# Supplementary Note: Mutations in a Nanobody Directed at a Ferredoxin

## Sequences and site

The target is a ferredoxin from Candidatus Woesearchaeota; ferredoxins are small iron–sulfur proteins that carry electrons. The binder is a nanobody. Structures and binding effects alike are calculated here, not measured. Residues are numbered sequentially along each chain, not by an antibody scheme.

Target sequence: MGAVKFKDTVIPVEDGEPIRDACEQLGVPFGCRSGLCGTCMITIEEGENNLTELTPEEESMDRDRKHRLACQTQIRQNSITITFDEV

Starting nanobody: QVQLQESGGGLVQAGDSLRLSCTTSGSISSFYLVGWFRQAPGEEREFGASILSSGRTVYADSVKGRFTISRDNAKNTVYLQMNSLKAEDTAVYYCAAYELNYRTRTLRKEYWGQGTQVTVSS

In silico complex, binder last:
Amino acid sequence: MGAVKFKDTVIPVEDGEPIRDACEQLGVPFGCRSGLCGTCMITIEEGENNLTELTPEEESMDRDRKHRLACQTQIRQNSITITFDEV
Amino acid sequence: QVQLQESGGGLVQAGDSLRLSCTTSGSISSFYLVGWFRQAPGEEREFGASILSSGRTVYADSVKGRFTISRDNAKNTVYLQMNSLKAEDTAVYYCAAYELNYRTRTLRKEYWGQGTQVTVSS
Repeated sequence: MGAVKFKDTVIPVEDGEPIRDACEQLGVPFGCRSGLCGTCMITIEEGENNLTELTPEEESMDRDRKHRLACQTQIRQNSITITFDEV
Repeated sequence: QVQLQESGGGLVQAGDSLRLSCTTSGSISSFYLVGWFRQAPGEEREFGASILSSGRTVYADSVKGRFTISRDNAKNTVYLQMNSLKAEDTAVYYCAAYELNYRTRTLRKEYWGQGTQVTVSS
């Protein structure tokens, strides 16, 4: 059982599951639901190695293992700590 | 205060072309990402196309090959050239712009226009 952490808030995410819904609950902006628009940018403060590999979509948006698109990212195991600017 | 203004919408027939414009009151070059989104009545807003500060473009599959996004920094304007329009392209088209927080490499400050109606009759 993993989690997505932001400030004092912890939202559980099962191993192997997308982080999209947890990040949306935390206030990460989603300009669309398709995952192509690139608006769901987050920074991984801790736990970047607990995430799935970058997708081709993320590579096209100049993402790296600490700067992910929430809509493209899954937890493999354990937890992550994120940050983002609230819009 | 940054403002976005869309223009160029209208009523056209299937197969026609339209060019939408999104003009900013500030410098368009200050945005990391400018995109076009669309929303038909009763549906969720849908991503259409975006252009990054680098000039890289991204398109939804439904418009790829028919729509072209471009930017003119001197005019503070982003364009959406829509060719081979179909009835399913009927929607209100919104321009959105995003600044990047370079420290965190996340989007900050989100700006939206009021939308421009595109109606494609068959």

The site combines a loop around target Cys37, Gly38 and Thr39, the strand Met41 to Thr43, a helix end at Ser60 and Met61, the charged stretch Asp62 to Asp64, and the C-terminal loop with Phe84 and Asp85. It therefore offers both greasy surface and acidic groups. In the starting model, the binder's CDR3 covers most of it, while CDR1, CDR2 and framework residues Phe37 and Phe47 contact the rest. Below, "the parent" is the best design so far, at first the starting nanobody.

## Glycine in place of Leu107

Binder Leu107, in CDR3, rests against target Thr39 and Met41 in the parent. Against the parent, the mutant is predicted to be weaker, so the parent stays. The model gives no reliable placement for Gly107. A likely reason is the loss of the whole hydrophobic side chain beside Met41.

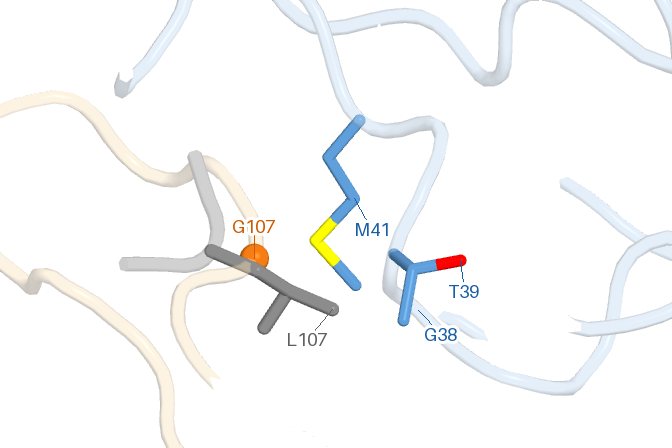
Close-up of glycine in place of Leu107, with the old side chain gray, the new one orange and target residues Gly38, Thr39 and Met41 blue. Dashes in these pictures mark polar contacts in a single prediction; some don't hold up in repeat predictions, and the text doesn't count them.

## Valine in place of Tyr32, glutamate in place of Arg105

Binder Tyr32 (CDR1) lies on target Met41. Arg105 (CDR3) contacts His67 by packing and a hydrogen bond, pairs with Asp64, and bonds to the backbone of Asp62; its own backbone bonds to Arg63, whose like charge is close by. With both mutations assessed, the binder is predicted to underperform the parent, which is retained. Neither new residue is placed reliably. Glutamate reverses the charge near two target aspartates, a plausible penalty, but the two mutations are not separated.

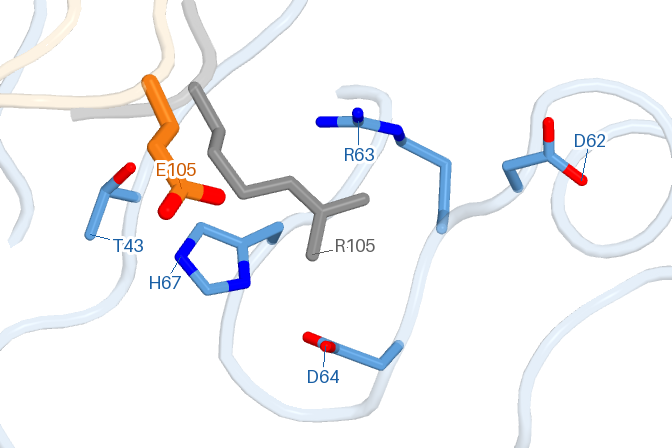
Close-up of glutamate in place of Arg105, with target residues Thr43, Asp62, Arg63, Asp64 and His67.

## Valine in place of Leu107

This mutation trims the same CDR3 leucine, which contacts target Thr39 and Met41, rather than removing its side chain. Its effect on binding to the target is predicted to be unfavorable, and the parent is unchanged. Val107 has no dependable modelled position. Valine is still hydrophobic but smaller, so the result suggests that leucine's size matters here.

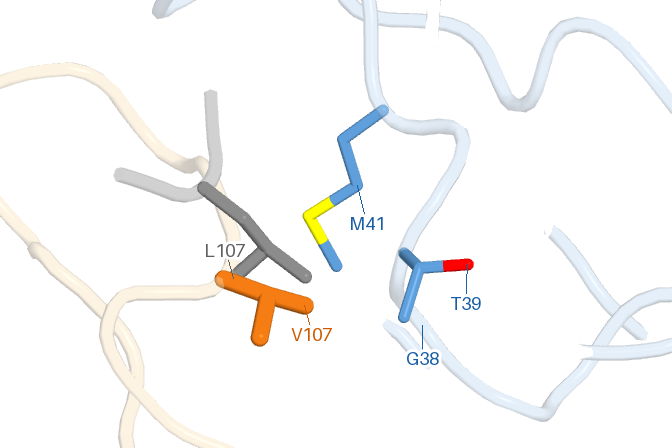
Close-up of valine in place of Leu107, with target residues Gly38, Thr39 and Met41.

## Tyrosine in place of Leu33 and of Thr104

Binder Leu33 (CDR1) sits against target Gly38, and Thr104 (CDR3) makes a backbone hydrogen bond to Thr43. Applied to this binder, the pair is predicted to yield a looser binder of the target; the parent stays. The contacts of both tyrosines remain uncertain. Extra bulk at two contact points may be hard to accommodate, though the result cannot be assigned to either one.

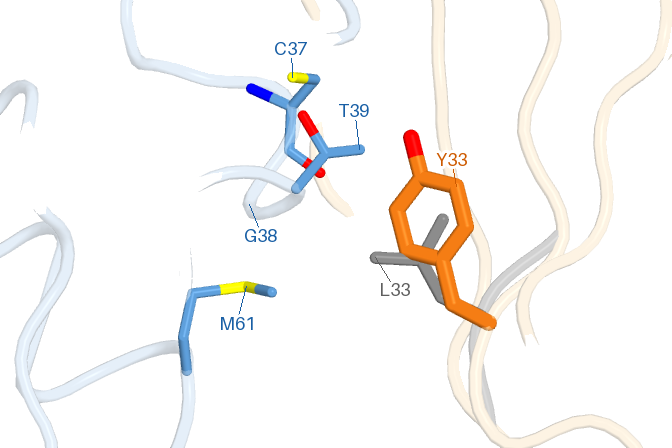
Close-up of tyrosine in place of Leu33, laid onto the earlier design's pose, with target residues Cys37, Gly38, Thr39 and Met61.

## Tyrosine in place of Leu33, phenylalanine in place of Tyr98

Leu33 again starts against target Gly38, while binder Tyr98 (CDR3) rests on Thr39. Against the parent, this double mutant is predicted to be weaker and is not carried forward. Neither replacement has a trustworthy modelled contact. Phenylalanine keeps the ring but loses the hydroxyl; whether that or the larger residue 33 is responsible stays open.

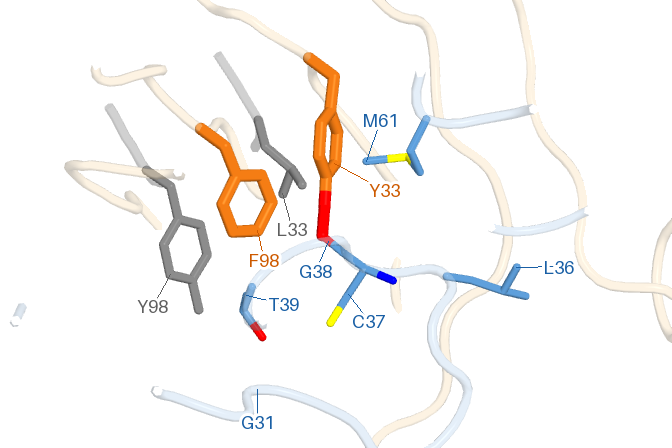
Close-up of tyrosine in place of Leu33 and phenylalanine in place of Tyr98, with target residues Gly31, Leu36, Cys37, Gly38, Thr39 and Met61.

## Serine in place of Asn101, lysine in place of Arg108

Both CDR3 residues meet target Asp85: Asn101 through a hydrogen bond and packing, Arg108 through packing. With the two mutations assessed, the binder is predicted to outperform the parent, and this mutant becomes the new parent. Ser101 keeps the hydrogen bond but not the packing; Lys108 still rests on Asp85. Serine stays polar and lysine stays positive, which suits an acidic partner, but these contacts do not explain the gain or divide it between the two.

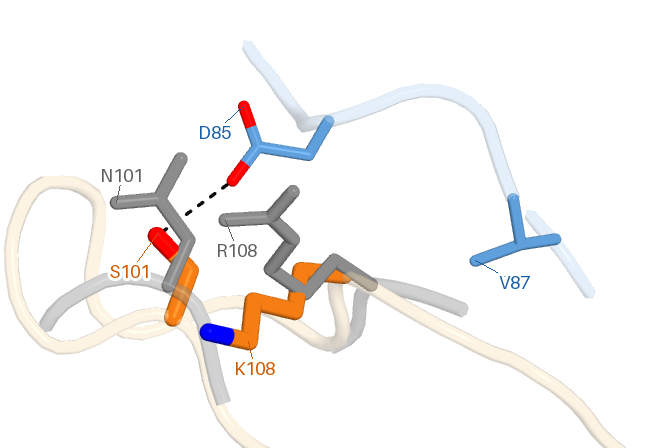
Close-up of serine in place of Asn101 and lysine in place of Arg108, with target residues Asp85 and Val87.

## Leucine in place of Tyr59

Binder Tyr59, in CDR2, only grazes target Leu36. The mutation is predicted to have about no effect on binding to the target, and the parent is kept. Leu59 has the same marginal contact. A position this peripheral probably contributes little, whether aromatic or aliphatic.

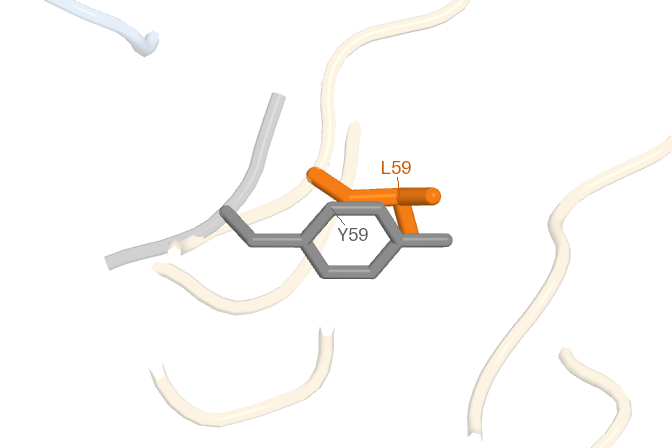
Close-up of leucine in place of Tyr59, where no target residue is near enough to be drawn.

## Valine in place of Leu100

Binder Leu100, in CDR3, has only a slight contact with target Met41. Applied to this binder, the mutation is predicted to yield a tighter binder of the target, and it is carried forward. Val100 now rests firmly on Met41. Elsewhere, binder Tyr32 gains a hydrogen bond to Arg63 and Ser54 one to Asp62, and Tyr98 reaches Gly38; Leu33 leaves Gly38, Phe47 leaves Cys32, and Glu44 loses its salt bridge with Arg33. The smaller hydrophobic residue may simply fit better against Met41.

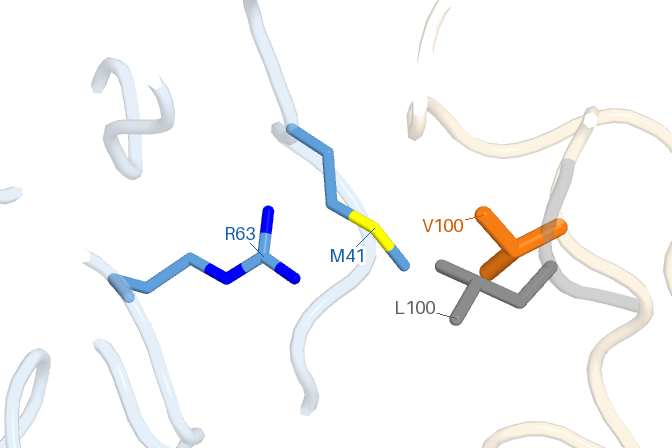
Close-up of valine in place of Leu100, with target residues Met41 and Arg63.

## Tyrosine in place of Thr104

In the current parent, binder Thr104 joins its backbone to target Thr43 and also packs on and hydrogen-bonds to Asp85. Against the parent, the mutant is predicted to be weaker, so the parent stands. Tyr104 keeps the backbone bond and touches Thr83 but loses Asp85. Thr106 gains a hydrogen bond to Asp85, while Arg103 loses its salt bridge there and Leu107 leaves Met41. The bulkier side chain probably disturbs its neighbors.

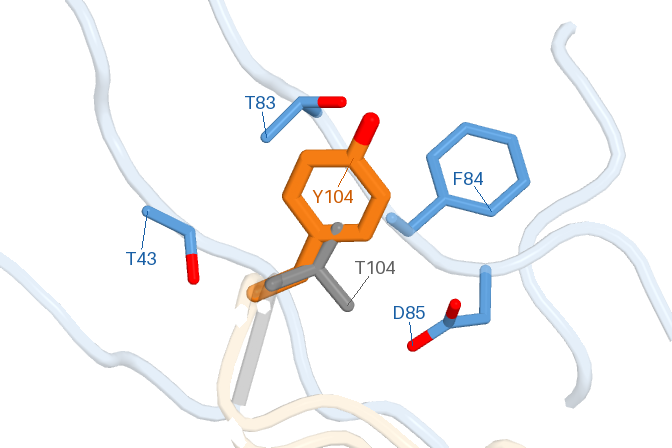
Close-up of tyrosine in place of Thr104, with target residues Thr43, Thr83, Phe84 and Asp85.

## Lysine in place of Arg105

Binder Arg105 now packs on target His67 and pairs with Asp64, with Arg63's like charge nearby. With this mutation assessed, the binder is predicted to outperform the parent, and it becomes the parent. Lys105 keeps the His67 contact but not the salt bridge. Easing the crowding of like charges beside Arg63 may outweigh that loss, while a positive charge remains near the target's acids.

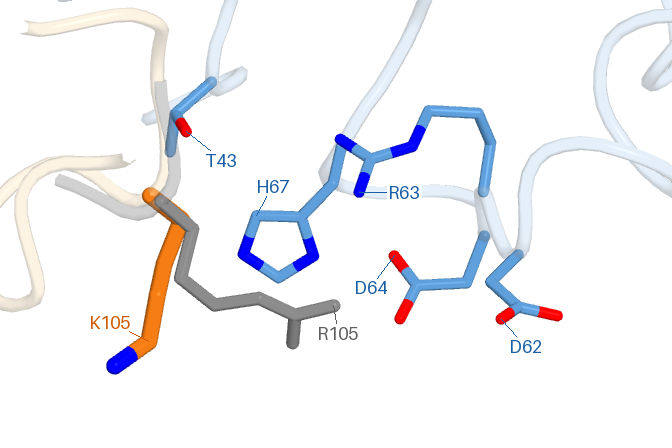
Close-up of lysine in place of Arg105, with target residues Thr43, Asp62, Arg63, Asp64 and His67.

## Tyrosine in place of Thr104, with Lys105 present

Thr104 now touches target Thr83, Phe84 and Asp85, with its backbone bond to Thr43 and a hydrogen bond to Asp85. The mutation's effect on binding to the target is predicted to be strongly unfavorable; the parent remains. Tyr104 keeps the backbone bond and the contacts with Thr83 and Asp85, but loses Phe84 and the bond to Asp85. Binder Tyr32, Val58 and Leu107 also lose contacts with Arg63, Met61 and Met41, respectively. New hydrogen bonds from Lys105 and Thr106 do not appear to compensate for tyrosine's bulk.

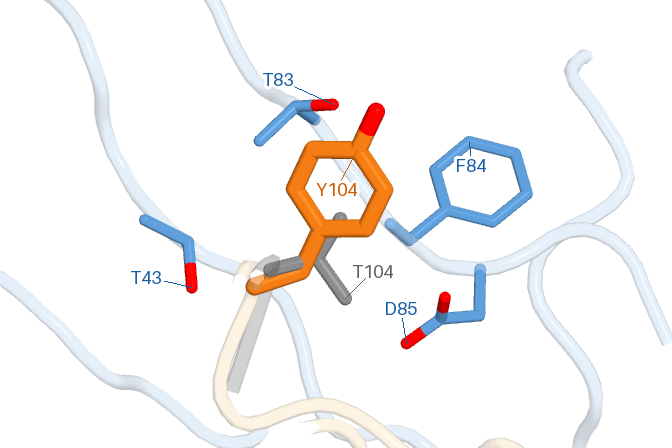
Close-up of tyrosine in place of Thr104 beside Lys105, with target residues Thr43, Thr83, Phe84 and Asp85.

## Phenylalanine in place of Tyr32, glycine in place of Tyr98

Binder Tyr32 lies across target Met41, Met61 and Arg63 and bonds to the backbone of Met61; Tyr98 rests on Gly38 and Thr39. Applied to this binder, the pair is predicted to yield a far looser binder of the target, and the parent is retained. Neither new residue is positioned reliably. One mutation removes a hydroxyl and the other a whole aromatic side chain, so the large loss is plausible but cannot be apportioned.

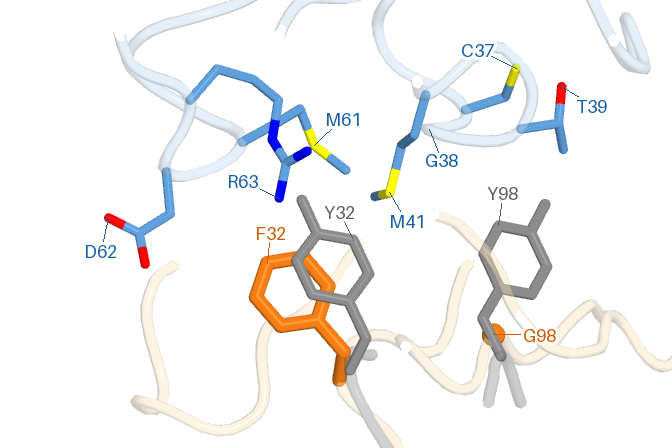
Close-up of phenylalanine in place of Tyr32 and glycine in place of Tyr98, with target residues Cys37, Gly38, Thr39, Met41, Met61, Asp62 and Arg63.

## Glycine in place of Leu107, with Val100 and Lys105 present

Leu107 still contacts target Thr39 and Met41 in this parent. Against the parent, the mutant is predicted to be far weaker and is set aside. Gly107 again lacks a dependable placement. As before, the missing hydrophobic side chain is the likely cause.

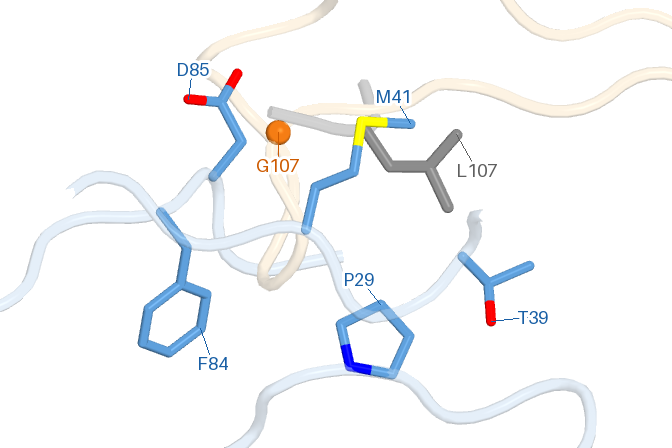
Close-up of glycine in place of Leu107, laid onto the earlier design's pose, with target residues Pro29, Thr39, Met41, Phe84 and Asp85.

## Lysine in place of Arg56, proline in place of Val58

Both residues are in CDR2. Arg56 packs on target Ser60 and pairs with Asp62; Val58 touches Leu36 and Met61. With both mutations assessed, the binder is predicted to outperform the parent, and the double mutant becomes the parent. Lys56 keeps the salt bridge, packs on Asp62 and bonds to the backbone of Glu59. Pro58 retains Met61 but not Leu36, and Tyr98 gains Cys37. Lysine preserves the useful charge, but the pair does not show which mutation brings the gain.

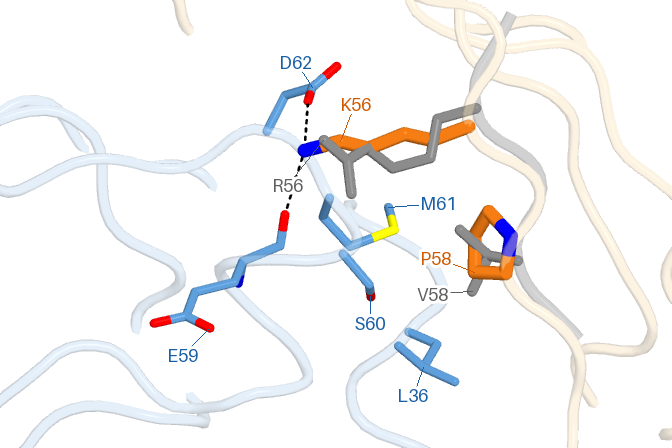
Close-up of lysine in place of Arg56 and proline in place of Val58, with target residues Leu36, Glu59, Ser60, Met61 and Asp62.

## Tyrosine in place of Thr104, with Lys56 and Pro58 present

Thr104 has the same contacts as in the previous test: target Thr43 through its backbone, and Thr83, Phe84 and Asp85. The mutation's effect on binding to the target is predicted to be unfavorable, leaving the parent in place. Tyr104 again loses Phe84 and its hydrogen bond to Asp85. Arg103 loses its salt bridge with Asp85, and Tyr32 shifts from packing on Met61 and Arg63 to a hydrogen bond with Arg63. Excess size at residue 104 remains the likely problem.

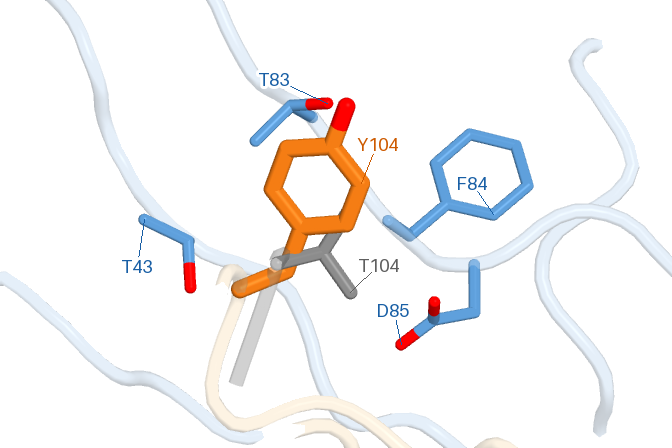
Close-up of tyrosine in place of Thr104 beside the altered CDR2, with target residues Thr43, Thr83, Phe84 and Asp85.

## Isoleucine in place of Pro58

Binder Pro58 rests on target Met61. Applied to this binder, the mutation is predicted to yield a looser binder of the target, and the parent stays. Ile58 actually touches more: Leu36, Ser60 and Met61. Tyr32 gains a hydrogen bond to Arg63 and Phe47 reaches Cys37, but Leu107 leaves Met41. The local contacts do not explain the loss; proline's stiffer backbone may help, though this is only an inference.

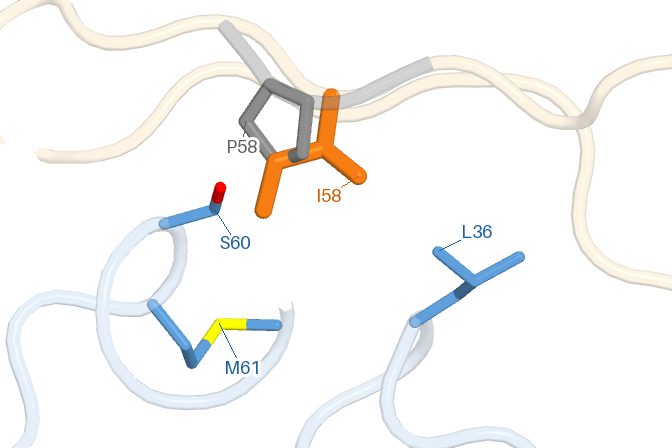
Close-up of isoleucine in place of Pro58, with target residues Leu36, Ser60 and Met61.

## Tyrosine in place of Lys109

Binder Lys109, in CDR3, has no lasting target contact. Against the parent, the mutant is predicted to be about equivalent, and the parent is kept. Tyr109 finds no lasting contact either, which fits the absence of a clear change.

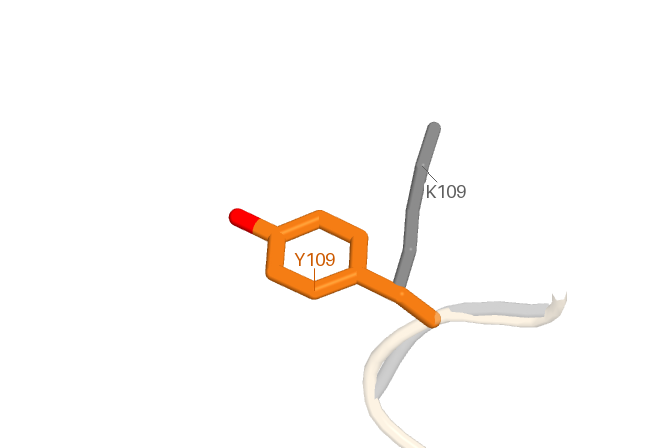
Close-up of tyrosine in place of Lys109, where no target residue is near enough to be drawn.

## Final design

The best design overall is the parent with Lys56 and Pro58, which also carries Val100, Ser101, Lys105 and Lys108. It is predicted to bind far more strongly than the starting nanobody.

Final nanobody: QVQLQESGGGLVQAGDSLRLSCTTSGSISSFYLVGWFRQAPGEEREFGASILSSGKTPYADSVKGRFTISRDNAKNTVYLQMNSLKAEDTAVYYCAAYEVSYRTKTLKKEYWGQGTQVTVSS

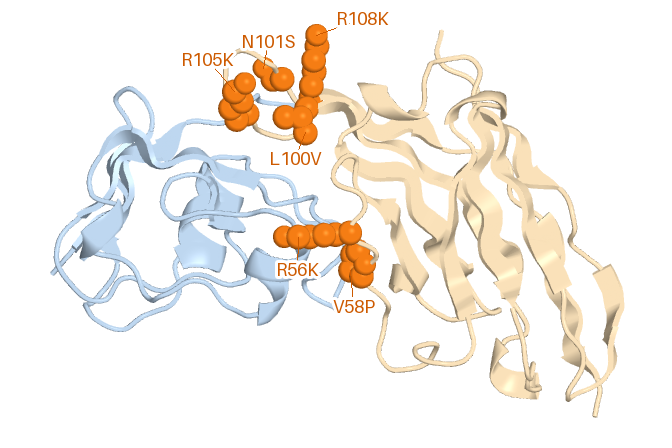
The whole final complex, with the target pale blue, the binder pale orange and the side chains that differ from the start as orange spheres.

## What this target wants from a binder

The predictions favor a hydrophobic center on target Met41, built by binder Val100 and Leu107. Leucine at 107 is the clearest requirement: valine fails once and glycine twice. Tyrosines at 32 and 98 cover Met41, Met61 and the Cys37 to Thr39 loop; keeping them looks prudent, although their replacements were tested only alongside other mutations.

Around this center, polar and positive residues suit the acidic groups. Lys56 pairs with Asp62, Arg103 with Asp85, and Ser101 bonds to Asp85. Lysine is favored over arginine at 105, beside His67 and Arg63; glutamate there is doubtful, having been tested only with a second mutation. The preferences for Lys56, Ser101 and Lys108 come from paired mutations and are less certain.

Thr104 should stay small and polar: tyrosine is predicted to be worse in each of three parents, even though its backbone bond to Thr43 survives. At 58, proline is favored over isoleucine, so more contacts do not guarantee stronger predicted binding. Tyrosine at 33 is best avoided, with the caution that it never appears alone. Positions 59 and 109 tolerate the changes tried and offer little leverage.